# Mutating a nanobody against a *Paenibacillus alvei* transglycosylase

The target is a transglycosylase from *Paenibacillus alvei*.

Target sequence: MNCTCNQCKHEFDIDVQSRVLFDDVEEMYFTCPKCSEHYRVTVSNTDIRKKIKQIQKATADGNVNRMKKLKKQVNKMVEDLKEEVKNHG

Starting nanobody, numbered sequentially along the chain: EVQLQASGGGLVQPGGSLRLSCAASGITNLGLFGSWYRQAPGKQREVVATIDSDGDAYYQDSVEGRFTISRDMAKNTVYLQMNSLKPEDTAVYFCNALVFLGGLQDYWGQGTQVTVSS

This is the structural model for those sequences.
């Protein structure tokens, strides 16, 4: 059991879905199966997705320092994108 | 909460095969990529293979051609097919998933022992 809905207290396993918000920006989200309450997990764009592939390559190379640096960069890029999404309109 | 459950280890003769499984629970459509690591006695944990949601896979040089990483998206499971096993492959194998949940997060499964010995 992995989530309790904040709205209706139903317990369910999260089923993450995605949709395009605008341009190359995608939202990952899930909904409560009982009350349909929407929960945003994260957002991404093409640059974020490309940098995540760089993390995979750094992982395959065993480059721990590069993995850490790239993860920090991606998390910053995601925070910046979340602000852009709020302002889009 | 996301949990990873690794299984499929065992004792096998040189030249034999094993298939490791890493099943994710608590989330479907899991994440960005799955990886298998291994740790032999007295050695540091090292990556063996990674696969992303597009099916792009990368391998450590020492296992390329012998090991195949794959995923079943319907089951949220990542597999490591290990063929032509050598005594040098003896290790505890760990699965890892890198997932977007508010940001990038790592999850680790419990280790599964692989022993290759005559």
């Amino acid at each position: 059991m992995n989530c309790t809905c904040n709205q209706c207290k139903h317990e369910f396993d999260i089923d993450v879905q995605s949709r395009v918000l605008f341009d190359d920006v995608e939202e990952m989200y899930f909904t409560c199966p009982k009350c349909s309450e929407h929960y945003r997990v994260t957002v991404s764009n093409t640059d974020i997705r490309k940098k995540i592939k760089q993390i995979q390559k750094a992982t395959a190379d065993g480059n721990v320092n590069r993995m850490k640096k790239l993860k920090k960069q991606v998390n910053k890029m995601v925070e910046d994108l979340k602000e852009e999404v709020k302002n889009h309109g | 909460e996301v949990q990873l459950q690794a299984s499929g280890g065992g004792l096998v003769q040189p030249g034999g095969s094993l298939r490791l499984s890493c099943a994710a629970s608590g989330i479907t459509n899991l994440g960005l990529f799955g990886s298998w690591y291994r740790q032999a006695p007295g050695k540091q944990r090292e990556v063996v293979a990674t696969i992303d949601s597009d099916g792009d896979a990368y391998y450590q040089d020492s296992v390329e051609g012998r090991f195949t990483i794959s995923r079943d998206m319907a089951k949220n499971t990542v597999y490591l097919q290990m063929n032509s096993l050598k005594p040098e492959d003896t290790a505890v194998y760990f699965c890892n998933a890198l997932v977007f949940l508010g940001g990038l997060q790592d999850y680790w499964g419990q280790g599964t022992q692989v022993t290759v010995s005559s």

All structures and binding effects described here are computed, not measured.

## Trial 1: I27W/T28Y/L104P

In the binder's CDR1 loop, Ile27 rests against target Val16, and Thr28 hydrogen-bonds to target Ile14 and Asp15. In CDR3, Leu104 contacts target Ile52, Lys71 and Val74, and its backbone hydrogen-bonds to target Asn75. With all three replaced, predicted affinity decreases, so the starting design remains the running best. The variant has no reliable binding geometry. Proline lacks a backbone NH and may disrupt the Asn75 bond, but the bulky CDR1 replacements could also be responsible.

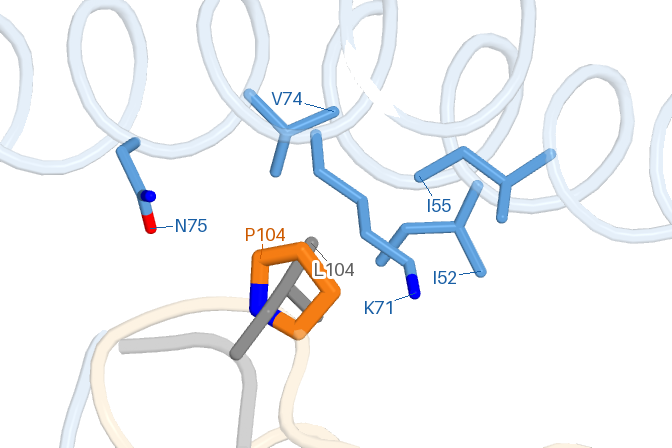
L104P is shown near target Ile52, Lys71, Val74 and Asn75, with the old side chain gray, the new one orange and target residues blue. Each close-up shows one of several predicted models, with close polar atoms joined by dashes; the text counts only contacts that most of the models share.

## Trial 2: T28V

Binder Thr28 pairs backbone to backbone with target Ile14 and bonds to target Asp15. Valine, similar in shape but without the hydroxyl, leaves predicted affinity about the same and is not kept. Both bonds disappear, and Val28 only grazes target Met1. Binder Ile27 gains contact with Met1, while binder Leu32 loses target Ile52. The bonds seem dispensable, or else are compensated.

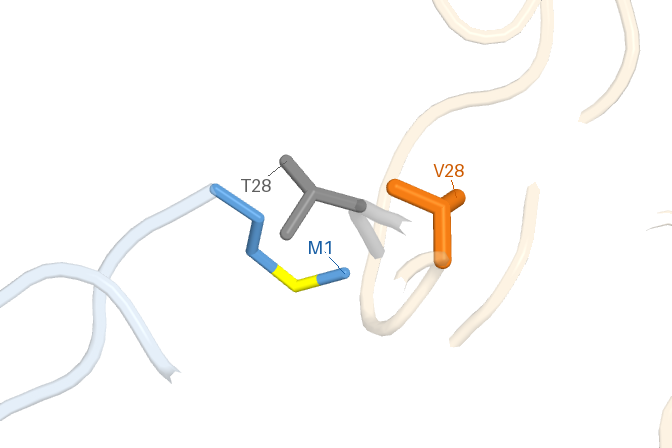
T28V is shown beside target Met1, with the old binder superimposed on the new pose.

## Trial 3: G26S

Binder Gly26 makes only glancing contact with target Asn2, Asp13 and Ile14. Predicted affinity is essentially unchanged with serine, so glycine stays. Ser26 lies against target Met1 and binder Leu30 reaches target Val16, but these additions apparently contribute little.

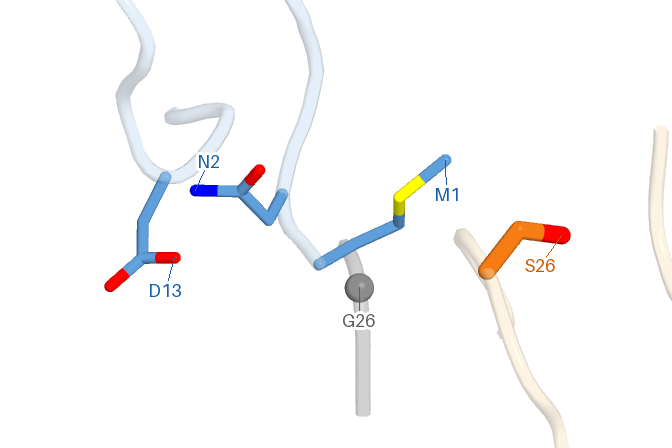
G26S is shown with target Met1, Asn2 and Asp13.

## Trial 4: I27L/F100L/L104Y

Binder Phe100 nestles among target Met28, Thr42, Ser44, Ile48, Ile52 and Val78. It changes along with Ile27, which touches target Val16, and Leu104, which lies on the target's helices. Predicted affinity falls sharply, and the mutations are discarded. No dependable model of the complex emerges. Tyrosine may be too large for the Leu104 site, though the three effects cannot be separated.

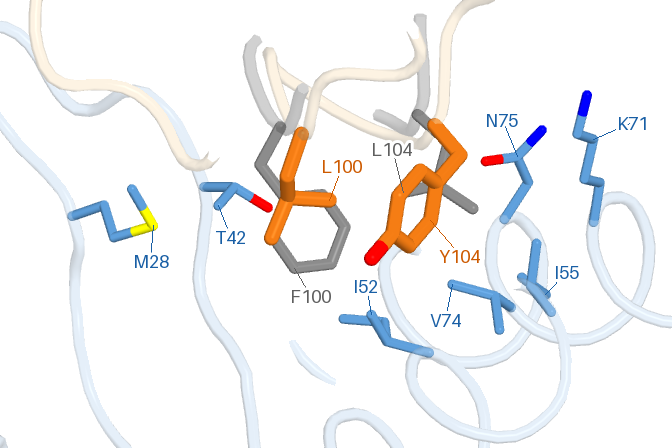
F100L and L104Y are shown among target Met28, Thr42, Ile52, Lys71 and Val74.

## Trial 5: L104E

Glutamate replaces binder Leu104, the neighbor of target Ile52, Lys71 and Val74. This mutation alone causes a large decrease in predicted affinity and is dropped. The binder can no longer be placed with confidence. A nearby lysine might seem to invite an acid, but leucine probably uses the hydrocarbon stem of Lys71 as part of a nonpolar patch, where burying a charge would be costly.

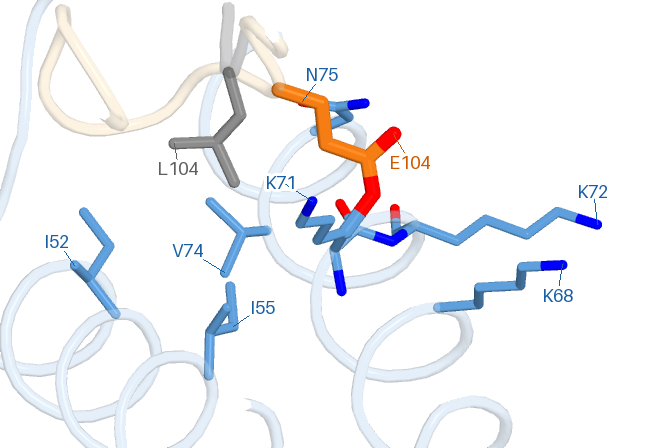
L104E is shown with target Ile52, Ile55, Lys68, Lys71, Lys72, Val74 and Asn75.

## Trial 6: G31I

Binder Gly31, in CDR1, has no persistent contact with the target. With isoleucine there, predicted affinity rises, and this design becomes the running best. Ile31 makes no lasting contact either, but its neighbors gain some: Ile27 meets target Met1, and Leu30 meets target Met28 and Val41. The backbone bond from binder Gly102 to target Lys82 is lost. The benefit is probably indirect, with a branched residue restricting a flexible loop to a shape that presents Leu30 to the target's strands.

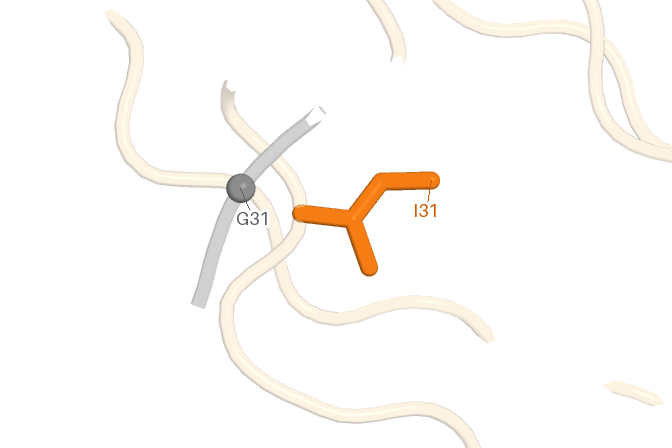
G31I is shown with no target residue near enough to draw.

## Trial 7: N29T/L98V/L104H

Binder Asn29 hydrogen-bonds to the backbone of target Val16, binder Leu98 leans on target Lys71, and binder Leu104 touches target Lys71 and Val74. Predicted affinity falls steeply when all three change, leaving the running best in place. The variant's position on the target is uncertain. A polar histidine at 104 may suit the nonpolar patch poorly, as glutamate seems to, but the other mutations may contribute.

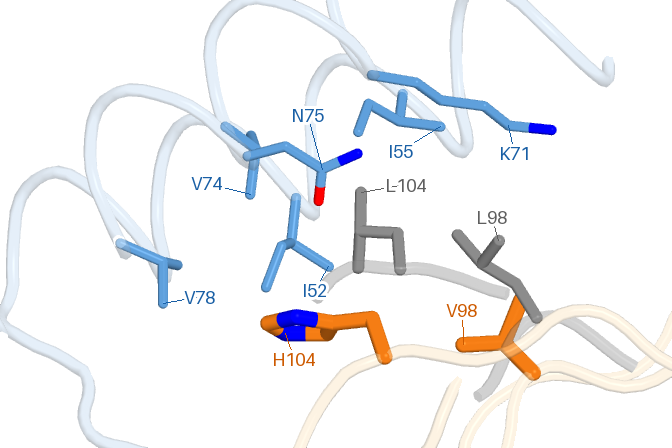
L104H and L98V are overlaid on the earlier design's pose, near target Ile55, Lys71, Val74 and Asn75.

## Trial 8: N29W/D52Y/G103Q

Larger side chains replace three binder residues: Asn29, bonded to target Val16; Asp52 in CDR2, which forms a salt bridge with target Lys53 and touches Gln56; and Gly103, which skims target Asn75. The result is a large fall in predicted affinity, and none is retained. Without a trustworthy pose, lost polar bonds and steric crowding are both plausible causes.

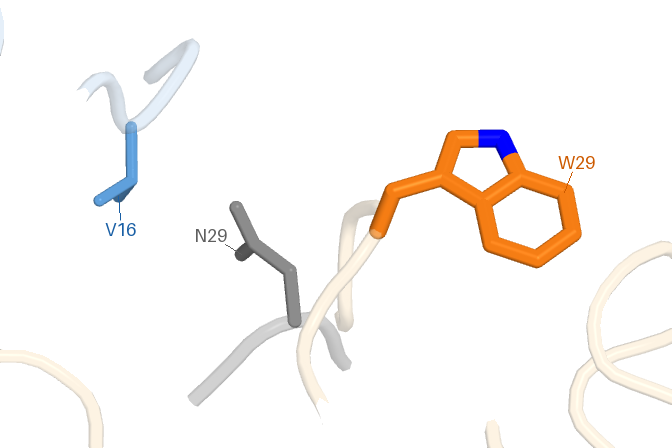
N29W is overlaid on the earlier design's pose beside target Val16.

## Trial 9: I51L/D52G/L104I

Binder Ile51 lightly brushes target Gln56, binder Asp52 pairs with target Lys53, and binder Leu104 occupies its helical patch. Predicted affinity decreases, so the running best stands. Leu51 and Ile104 preserve their predecessors' contacts, and binder Tyr58 gains target Lys57. Gly52 loses the salt bridge and most of the contact with Gln56, making D52G the likeliest cause, although it is not tested alone.

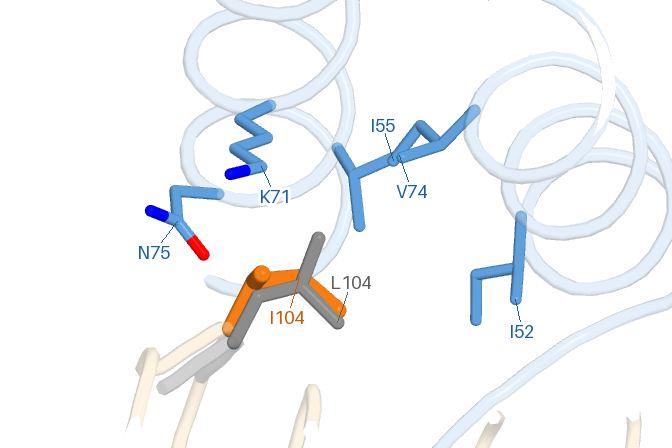
L104I is shown with target Ile52, Ile55, Lys71, Val74 and Asn75.

## Trial 10: T50R

Binder Thr50, in CDR2, hydrogen-bonds to target Gln56 and sits against Ala60 on the same helix. Predicted affinity falls with arginine, and threonine stays. Arg50 bonds to target Thr59 instead, and binder Tyr58 replaces Phe33 against that residue. Binder Asp52 loses contact with Gln56, and binder Asn29 loses its bond to target Val16. The long side chain probably shifts a closely fitted surface.

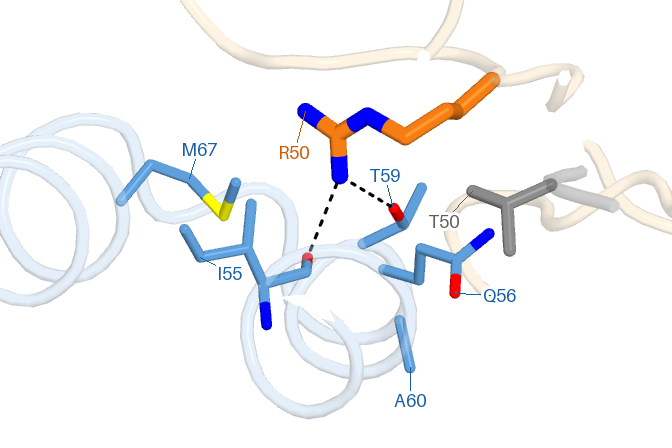
T50R is shown with target Ile55, Gln56, Thr59, Ala60 and Met67.

## Trial 11: L98R/F100L/L101G

In CDR3, Leu98 touches target Lys71, Phe100 fills the site between target Thr42 and Val78, and Leu101 just reaches target Val41. Predicted affinity decreases greatly, and the set is rejected. No convincing bound arrangement is found. Repulsion between Arg98 and target Lys71 is a reasonable suspicion, but shrinking the other two side chains could also matter.

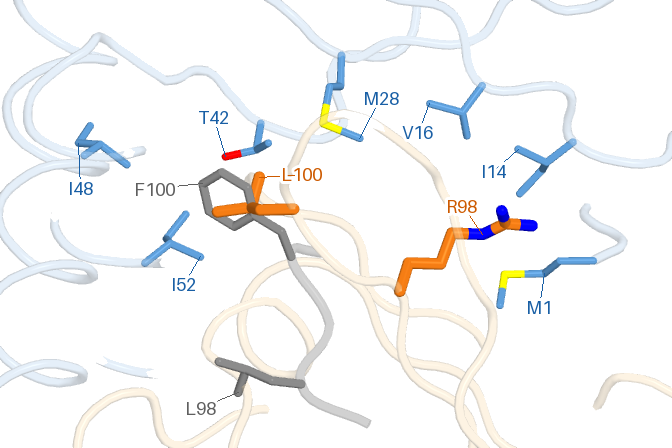
F100L and L98R are shown with target residues including Met28, Thr42, Ile48 and Ile52.

## Trial 12: D56T

In the running best, binder Asp56 forms a salt bridge with target Lys53 and a backbone hydrogen bond to target Gln56. Predicted affinity increases with threonine, which is carried forward alongside G31I. Thr56 keeps the backbone bond but gives up the salt bridge, while binder Thr50 and Tyr58 settle against target Gln56 and Lys57, respectively. Binder Asp52 and Asp54 already pair with Lys53, so removing another acid may ease charge crowding and allow closer packing.

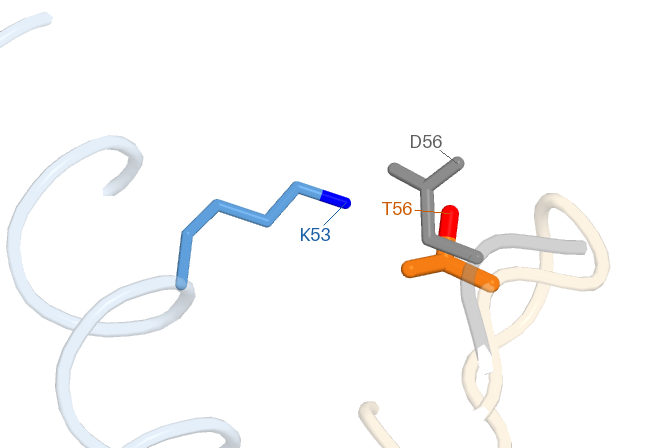
D56T is shown beside target Lys53.

## Trial 13: L101G

Binder Leu101 has only marginal contact with target Val41. Removing its side chain hardly alters predicted affinity, and the mutation is not adopted. The Gly101 backbone bonds to target Thr42, while binder Gly102 trades its bonds to target Val41 and Thr42 for one to Lys82. These exchanges appear to balance.

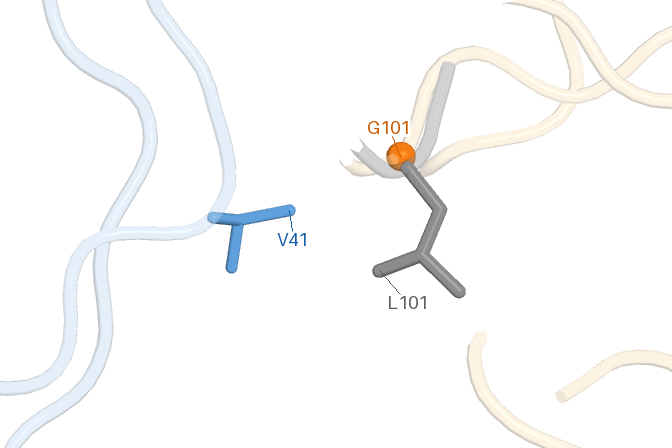
L101G is shown beside target Val41.

## Trial 14: L98M

Binder Leu98 lies against target Lys71. With methionine in its place, predicted affinity falls, so leucine remains. Met98 still touches Lys71; binder Leu104 gains contact with target Ile52, and binder Thr50 loses its packing against target Gln56. These contacts do not clearly explain the result, though the more flexible methionine may cost more to hold still.

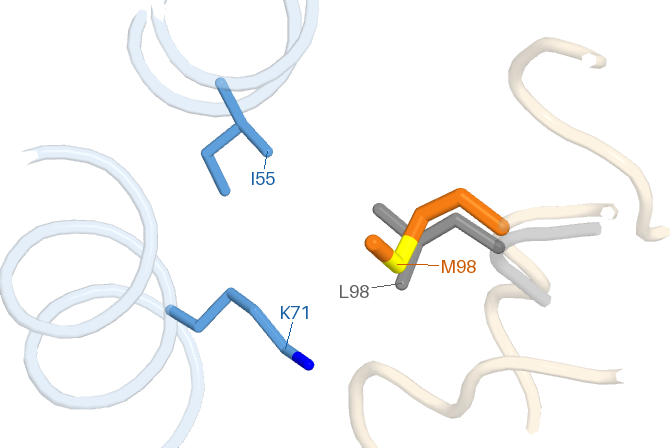
L98M is shown with target Ile55 and Lys71.

## Trial 15: F100L/G102D/G103R

Binder Phe100 contacts target Thr42, Ser44, Ile48, Ile52 and Val78. Further along CDR3, the Gly102 backbone bonds to target Val41 and Thr42, and Gly103 grazes target Asn75. Predicted affinity rises, and all three mutations join the running best.

Leu100 retains only Thr42 and Val78, Asp102 exchanges the backbone bonds for a salt bridge with target Lys82, and Arg103 lies along Asn75. Binder Leu101 also gains a backbone bond to Thr42, and binder Glu1 meets target Met1. The new helix contacts may outweigh the lost aromatic packing, but no single mutation can be credited. F100L, also present in trials 4 and 11, is evidently tolerated in this company.

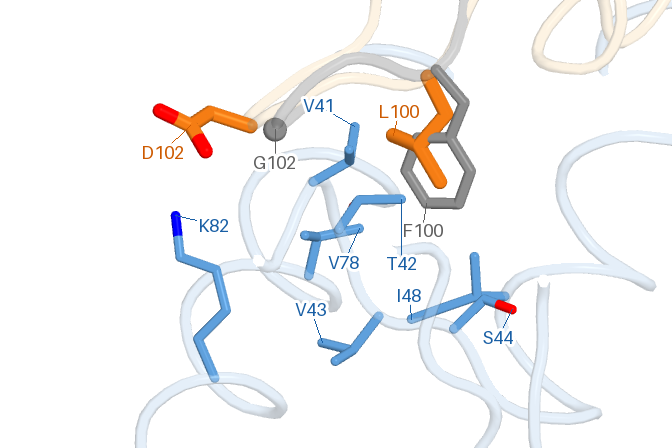
F100L and G102D are shown with target Val41, Thr42, Ile48, Val78 and Lys82.

## Trial 16: L101G

In the altered CDR3, Leu101 hydrogen-bonds through its backbone to target Thr42. Predicted affinity holds roughly level with glycine, and the running best is unchanged. Gly101 keeps the bond, although binder Arg103 loses contact with target Asn75. As in trial 13, the leucine side chain seems to add little.

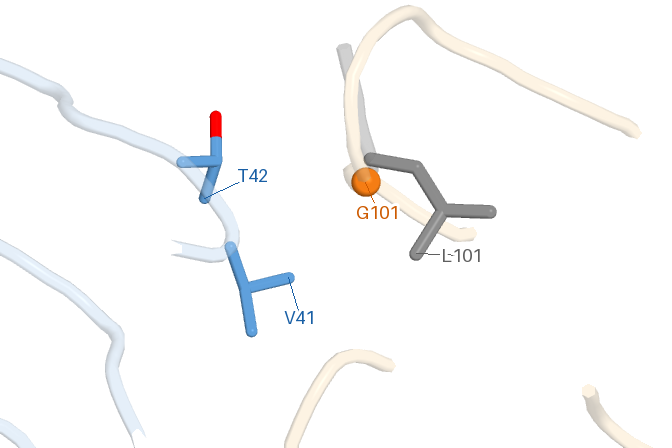
L101G is shown beside target Val41 and Thr42.

## What the target wants from a binder

The best design overall carries G31I/D56T/F100L/G102D/G103R. Its interface is modelled with confidence, and its predicted affinity is far above that of the starting nanobody.

Final sequence: EVQLQASGGGLVQPGGSLRLSCAASGITNLILFGSWYRQAPGKQREVVATIDSDGTAYYQDSVEGRFTISRDMAKNTVYLQMNSLKPEDTAVYFCNALVLLDRLQDYWGQGTQVTVSS

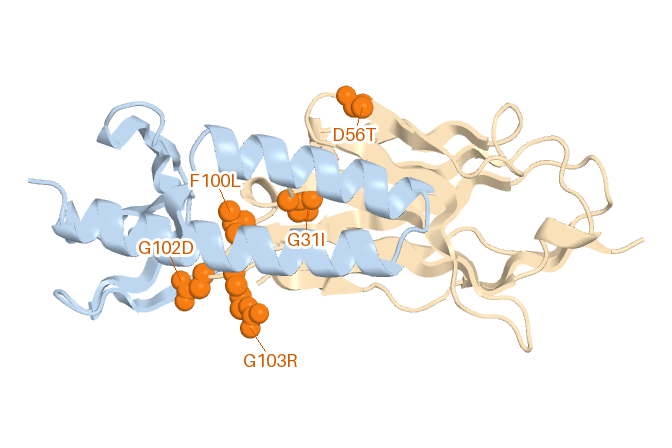
The final complex is shown with the target pale blue, the binder pale orange and the side chains that differ from the start as orange spheres.

Along the target helix spanning Lys71 to Lys82, the predictions favor leucine at binder position 98 and an aliphatic residue at 104. They also favor Leu100, Asp102 and Arg103 as a set, with the acid facing target Lys82. Binder position 101 appears to need only its backbone.

Against the target helix spanning Ile52 to Ala60, they favor compact threonines at binder positions 50 and 56, and probably an acid at 52 to pair with target Lys53. Binder Phe33, Val47, Asp54 and Tyr58 also line this surface, though none is mutated. In CDR1, isoleucine is preferred to glycine at 31, apparently because it helps Ile27 and Leu30 reach nonpolar target residues.

The predictions disfavor glutamate at binder position 104 strongly, and arginine at 50 and methionine at 98 as well. Proline, tyrosine or histidine at 104, arginine at 98, and replacements for Asn29 or Asp52 also call for caution, although that evidence comes only from combined mutations.